# Editing a nanobody against a Methanobrevibacter protein

## The starting design

The starting design was a 113-residue nanobody set against ABC-three component system middle component 6, from Methanobrevibacter. All structures and outcomes here are a structural model's predictions, plausible but untested.

Target sequence: MILPNKFLEEKDSLLYVGALLLDKLDVPSSVSELWNQVNDNKSVNNYERFIITLDMLYVLNLIELKNDKIRRINNDS

Starting nanobody: DVQLVESGGGLVQPGGSLRLSCAASESLVNIKNIAWYRQGPGEQRELVAVILQGDLIAYADSVKGRFTISRDNAKNMVYLLMSNLRPEDTAVYYCNRLRKRPWGQGTQVTVSS

Modelled complex:
Amino acid sequence: MILPNKFLEEKDSLLYVGALLLDKLDVPSSVSELWNQVNDNKSVNNYERFIITLDMLYVLNLIELKNDKIRRINNDS
Amino acid sequence: DVQLVESGGGLVQPGGSLRLSCAASESLVNIKNIAWYRQGPGEQRELVAVILQGDLIAYADSVKGRFTISRDNAKNMVYLLMSNLRPEDTAVYYCNRLRKRPWGQGTQVTVSS
Repeated sequence: MILPNKFLEEKDSLLYVGALLLDKLDVPSSVSELWNQVNDNKSVNNYERFIITLDMLYVLNLIELKNDKIRRINNDS
Repeated sequence: DVQLVESGGGLVQPGGSLRLSCAASESLVNIKNIAWYRQGPGEQRELVAVILQGDLIAYADSVKGRFTISRDNAKNMVYLLMSNLRPEDTAVYYCNRLRKRPWGQGTQVTVSS
């Protein structure tokens, strides 16, 4: 099976952006606080990609939302 | 605590290759998110390559096609194979669990100009 090239290219890019966002979550942050930290980063680009990346991280069980704060899920147990 | 120790750096000519190693003090089976960072002179540390959840791999645009991250759980090692090296790749390279302290000593890579 040959996957669509567009999907493969966007998935890899969003994974990199996801890792950048995880780097910023040493301390739990609101969505707006996190956006303010990354909104001038060219890899993040725009708010829509930022939100899609957060959705991806949530589906991958890499972040959680609690009390309006985004936090990293620690998978090192 | 898990310790990550970098090695394999050195002096290399442009176009050359190096393989960096990241040795873990405990089993990598439970350490799912590992990344390589680098810090050039006077610069901030930057993310270079990452393995998320043990198998999802991504790279910074500046190194795509030249660097390959991999892991060997049996040996508790993560590797960064760097090829077609350029002077701008000169930096101290670190492996880490996504900016968790403490950072290791790093390993110096110098690409002669």

Numbering runs sequentially along each chain, not by an antibody scheme.

The nanobody's framework and second binding loop (CDR2) lay along a target helix. Its Leu47, Val50, Leu56, Ala58 and Ala60 covered target Leu15, Tyr16, Ala19 and Leu20, while its Tyr37 hydrogen-bonded to target Asp23. CDR3 formed salt bridges with target Asp23 and Asp76, and CDR1 met the target's tail.

## Proline at 57

This variant put proline in place of the nanobody's Ile57, a CDR2 residue that grazed target Asp12 and Leu15. The predicted consequence was stronger binding, and the variant became the running best.

Pro57 only brushed target Leu15, and the nanobody's Leu56 lost its packing there. These contacts did not explain the gain, though proline may have steadied the loop by restricting its backbone.

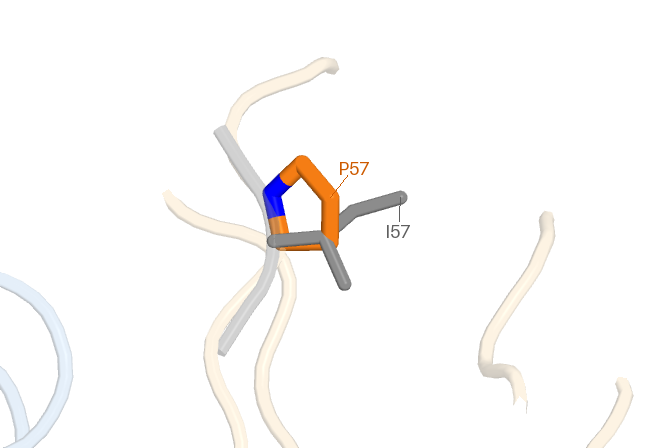
Proline in place of Ile57, with the old side chain gray and the new orange; target residues, blue in close-ups, are too distant to appear here. The close-ups each come from a single predicted structure, whose polar contacts are dashed; some don't hold up in repeat predictions, and the text doesn't count them.

## Glycine at 58, arginine at 59

Glycine went in place of Ala58, which rested on target Leu15 and Tyr16, and arginine in place of Tyr59, which skimmed target Tyr16. With these edits, the nanobody was expected to bind more avidly, and both were kept.

Gly58 made only light contact, but Arg59 formed a salt bridge and a backbone hydrogen bond with target Asp12, and the nanobody's Leu56 regained target Leu15. Charge pairing plausibly helped, although neither edit was tested alone.

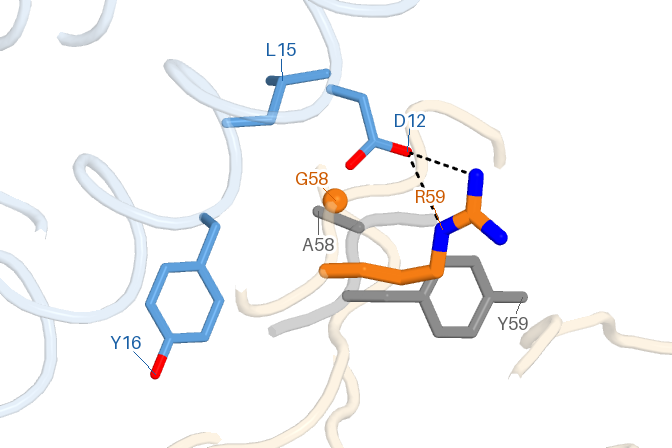
Glycine in place of Ala58 and arginine in place of Tyr59, beside target Asp12, Leu15 and Tyr16.

## Arginine at 100

A variant was built with arginine in place of Lys100, a CDR3 residue salt-bridged to target Asp76 near the like-charged target Arg72. It was modelled as neither stronger nor weaker, and was set aside.

Arg100 lost the bridge and stayed near target Arg72, suggesting that this bridge contributed little.

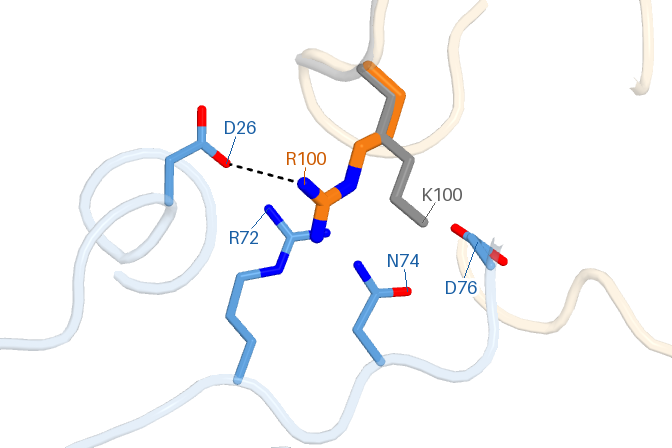
Arginine in place of Lys100, near target Arg72 and Asp76.

## Leucine at 31, alanine at 58

Leucine went in place of CDR1's Ile31, which grazed target Asp76, and alanine in place of Gly58, which brushed target Asp12, Leu15 and Tyr16. Predicted binding trailed far behind the running best, and both edits were dropped.

Leu31 held no lasting contact, while Ala58 again rested on target Leu15 and Tyr16. Its methyl group may have crowded the helix, but the CDR1 edit could also have been responsible.

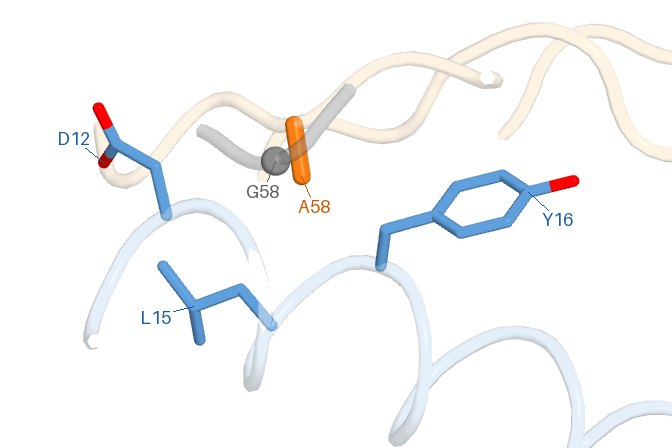
Alanine in place of Gly58, beside target Asp12, Leu15 and Tyr16.

## Alanine at 57, asparagine at 59

Next came alanine in place of Pro57, which skimmed target Asp12 and Leu15, and asparagine in place of Arg59, that aspartate's partner. Computed affinity turned out much lower, so the running best stood.

Ala57 kept the light contacts, but neutral Asn59 made neither the salt bridge nor the backbone hydrogen bond. That loss probably mattered, perhaps alongside a looser loop.

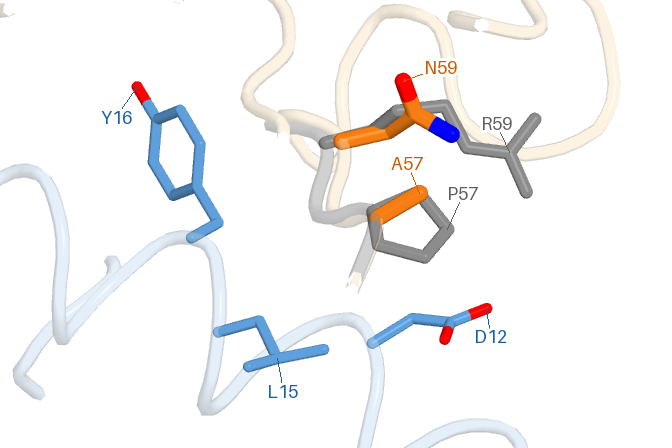
Alanine in place of Pro57 and asparagine in place of Arg59, near target Asp12, Leu15 and Tyr16.

## Glutamine at 50, serine at 52

In CDR2, glutamine went in place of Val50, which sat against target Ala19, and serine in place of Leu52, which leaned on target Leu62. The predicted consequence was greatly weakened binding, and neither was kept.

The nanobody could no longer be placed reliably. Polar side chains likely suited this hydrophobic patch poorly, since burying them costs hydrogen bonds to water.

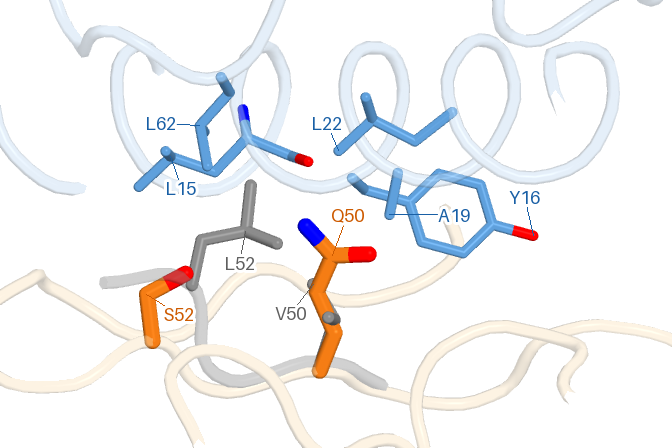
Glutamine in place of Val50 and serine in place of Leu52, overlaid on the earlier pose near target Ala19 and Leu62.

## Asparagine at 32, tyrosine at 59

Asparagine went in place of CDR1's Lys32, which lay against target Asn75, and tyrosine in place of Arg59, which held target Asp12. With this pair, the nanobody was expected to bind less avidly, and the running best remained.

Asn32 made hydrogen bonds with target Asn75 and Asp76, and the nanobody's Lys64 gained one to target Ser13. These apparently could not compensate for Tyr59 merely grazing the aspartate.

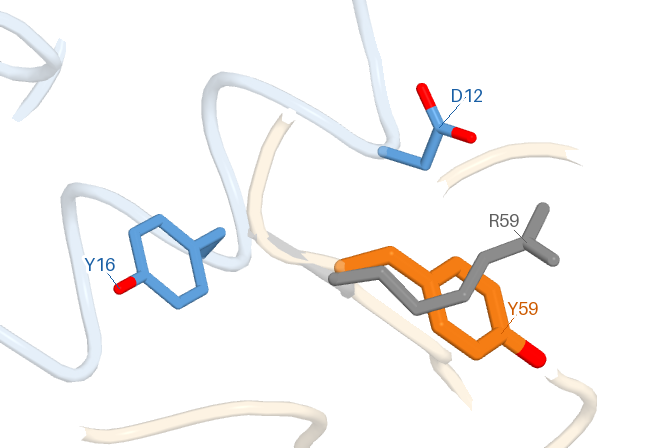
Tyrosine in place of Arg59, beside target Asp12 and Tyr16.

## Phenylalanine at 31 and 57

This variant carried phenylalanine in place of both Ile31, which skimmed target Asp76, and Pro57, which brushed target Asp12 and Leu15. It was modelled as the weaker binder and discarded.

Phe31 added no contact, while Phe57 pressed against target Asp12, a poor partner for a nonpolar ring. The nanobody's Gln53 also lost its hydrogen bond to target Leu60 and its packing with target Leu62. Losing proline may have let the loop shift.

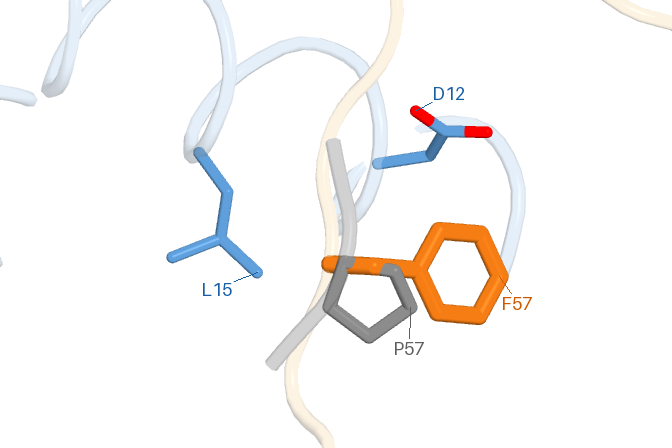
Phenylalanine in place of Pro57, beside target Asp12 and Leu15.

## Phenylalanine at 52, alanine at 58

Phenylalanine went in place of Leu52, which contacted target Leu62, and alanine in place of Gly58, which skimmed the target helix. Predicted binding fell far short of the running best, and the pair was dropped.

Phe52 spread across target Leu15, Ala19, Leu22 and Leu62, and Ala58 met target Leu15 and Tyr16, while the nanobody's Gln53 lost its hydrogen bond. Extra packing was evidently no guarantee. Ala58 had now accompanied two large losses, making it a suspect, though unproven.

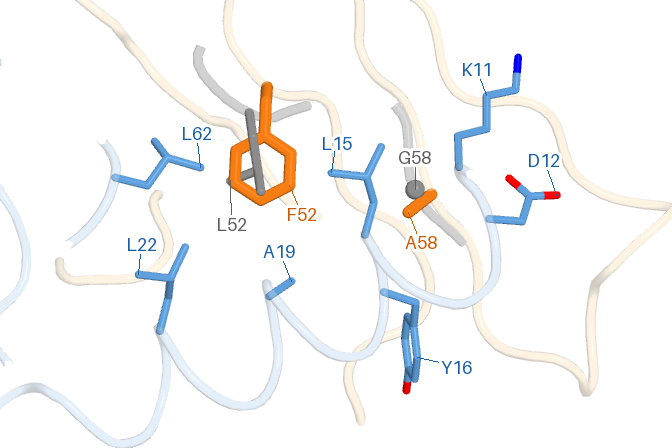
Phenylalanine in place of Leu52 and alanine in place of Gly58, among target Leu15, Tyr16, Ala19, Leu22 and Leu62.

## Glutamine at 33

Glutamine went in place of CDR1's Asn33, which lightly touched target Leu62 and Asn75. Computed affinity turned out essentially unchanged, and the edit was left behind.

The longer Gln33 settled against target Leu62, but a polar side chain probably gained little from that hydrophobic neighbor.

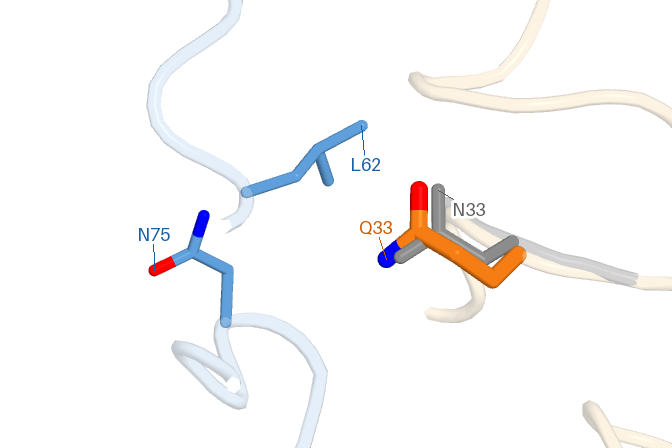
Glutamine in place of Asn33, near target Leu62 and Asn75.

## Tryptophan at 58

This edit put tryptophan in place of Gly58, which grazed target Asp12, Leu15 and Tyr16. The predicted consequence was sharply weakened binding, so glycine stayed.

No dependable binding arrangement emerged. The backbone here probably lay too close to the helix to accommodate a bulky ring.

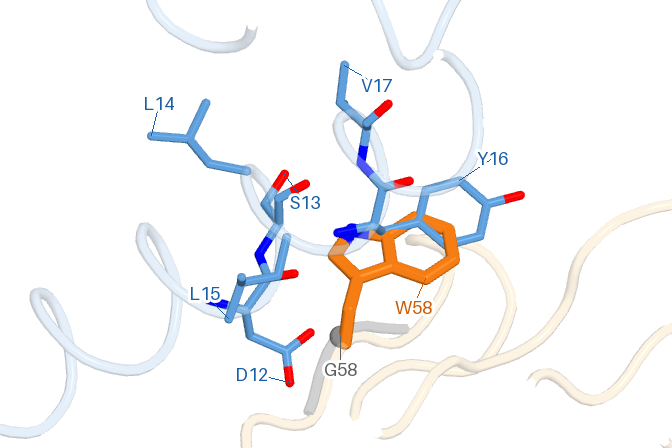
Tryptophan in place of Gly58, overlaid on the earlier pose beside target Asp12, Leu15 and Tyr16.

## Serine at 100

Serine went in place of Lys100, which paired with target Asp76 near target Arg72. With serine, the nanobody was expected to bind much as before, and lysine was retained.

Ser100 only brushed target Asp26, and the salt bridges from nanobody positions 100 and 99 disappeared. Reduced repulsion may have compensated, along with new contacts from the nanobody's Lys32 and Leu98 to target Asp76 and Ala19, respectively.

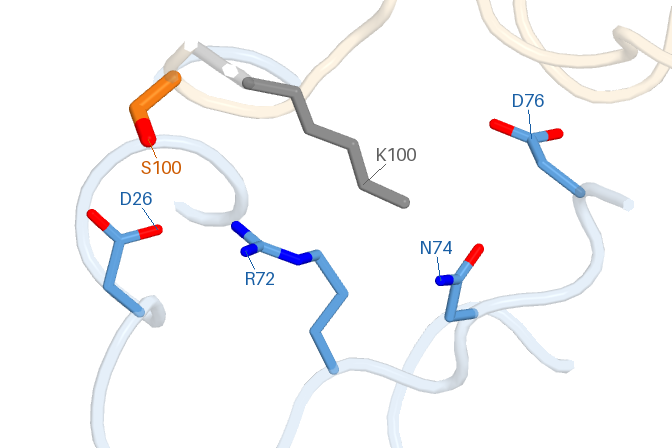
Serine in place of Lys100, near target Asp26, Arg72 and Asp76.

## Phenylalanine at 52, glycine at 98

This variant combined phenylalanine in place of Leu52, which contacted target Leu62, with glycine in place of CDR3's Leu98, which rested on target Leu22 and made a backbone hydrogen bond to target Arg72. It was modelled as the stronger binder and became the running best.

Phe52 again covered target Leu15, Ala19, Leu22 and Leu62, while Gly98 only grazed target Asp23 and Arg72. The nanobody's Lys32 took over packing against target Leu62 from its Gln53, which also lost its hydrogen bond. Glycine may have freed room for the ring near target Leu22, but the earlier Phe52 variant also differed at 58, so the credit could not be divided.

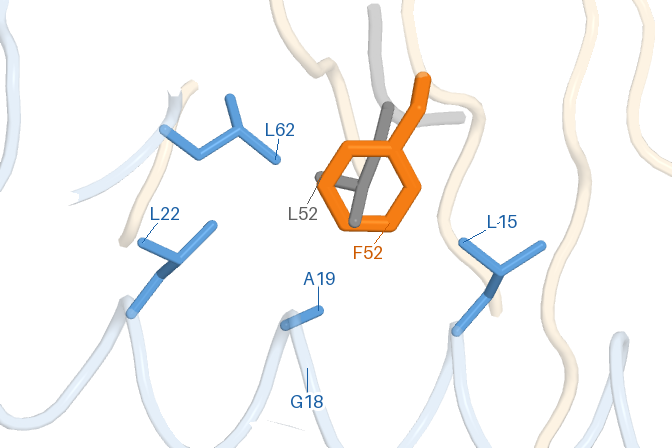
Phenylalanine in place of Leu52, among target Leu15, Ala19, Leu22 and Leu62.

## Arginine at 100, alongside Gly98

Arginine again went in place of Lys100, which now had no lasting target contact. Predicted binding resembled that of the running best, which stood.

Arg100 gained a hydrogen bond to target Asn74 and a salt bridge to target Asp76, while the nanobody's Lys32 lost its packing against target Asn75. These changes may have offset each other.

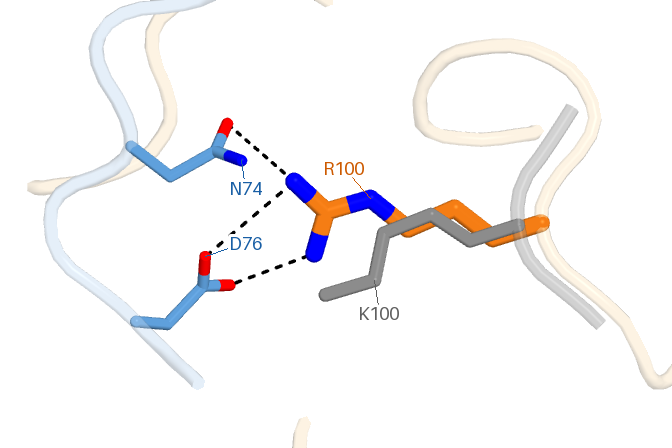
Arginine in place of Lys100, beside target Asn74 and Asp76.

## Leucine at 26

Leucine went in place of Glu26, a CDR1 residue without a persistent target contact. Computed affinity came out about the same, and the edit was not adopted.

Leu26 found no partner either, probably because it lay outside the interface.

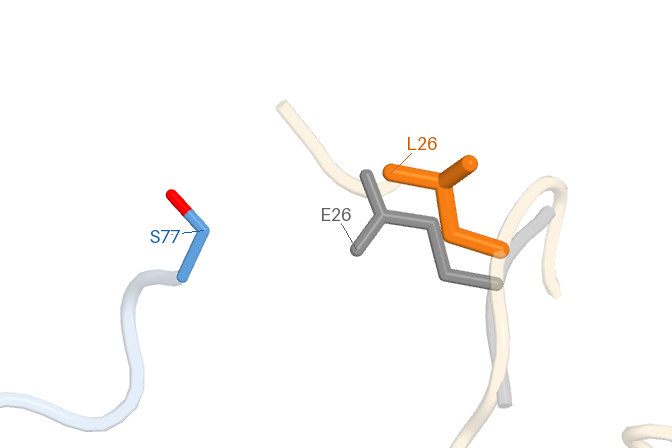
Leucine in place of Glu26, with target Ser77.

## Glycine at 55, tyrosine at 59

Glycine went in place of CDR2's Asp55, which had no stable target partner, and tyrosine in place of Arg59, which held target Asp12. With these edits, the nanobody was expected to bind less avidly, and both were dropped.

Gly55 remained unengaged, and Tyr59 lost both bonds to the aspartate. New hydrogen bonds from the nanobody's Asn30 and Lys64 to target Asn75 and Ser13 seemingly could not replace them.

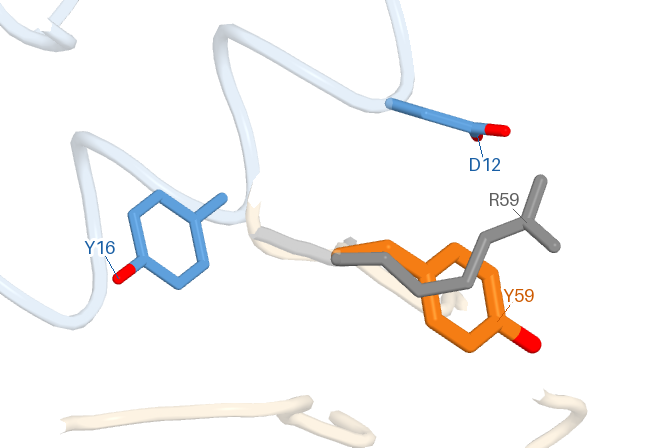
Tyrosine in place of Arg59, near target Asp12 and Tyr16.

## What this target wanted

The overall best carried phenylalanine in place of Leu52, proline in place of Ile57, glycine in place of Ala58, arginine in place of Tyr59 and glycine in place of Leu98. It was predicted to bind far better than the start, with a confidently modelled interface.

Final nanobody: DVQLVESGGGLVQPGGSLRLSCAASESLVNIKNIAWYRQGPGEQRELVAVIFQGDLPGRADSVKGRFTISRDNAKNMVYLLMSNLRPEDTAVYYCNRGRKRPWGQGTQVTVSS

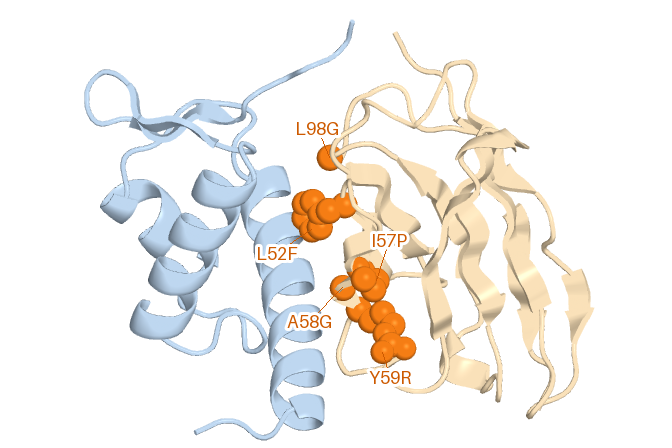
The final complex, with the target pale blue, the nanobody pale orange and the changed side chains as orange spheres.

The predictions favored hydrophobic cover for target Leu15, Tyr16, Ala19, Leu20, Leu22 and Leu62, supplied by the nanobody's Leu47, Val50, Phe52, Leu56 and Ala60. The aromatic ring at 52 was favored in company with glycines at 58 and 98, and proline suited position 57.

Around that patch, they favored positive partners for the target's acids. The clearest case was the nanobody's Arg59 with target Asp12: every variant replacing it fared worse, though each carried another edit. The nanobody's Lys64, Arg97 and Arg99 paired with target Glu9, Asp76 and Asp23, and its Tyr37 hydrogen-bonded to the last, but none was edited.

The predictions argued against bulk at 58, possibly even alanine, against neutral residues at 59, and against making 50 and 52 polar together. The edits tried at 26, 33 and 100 made little difference.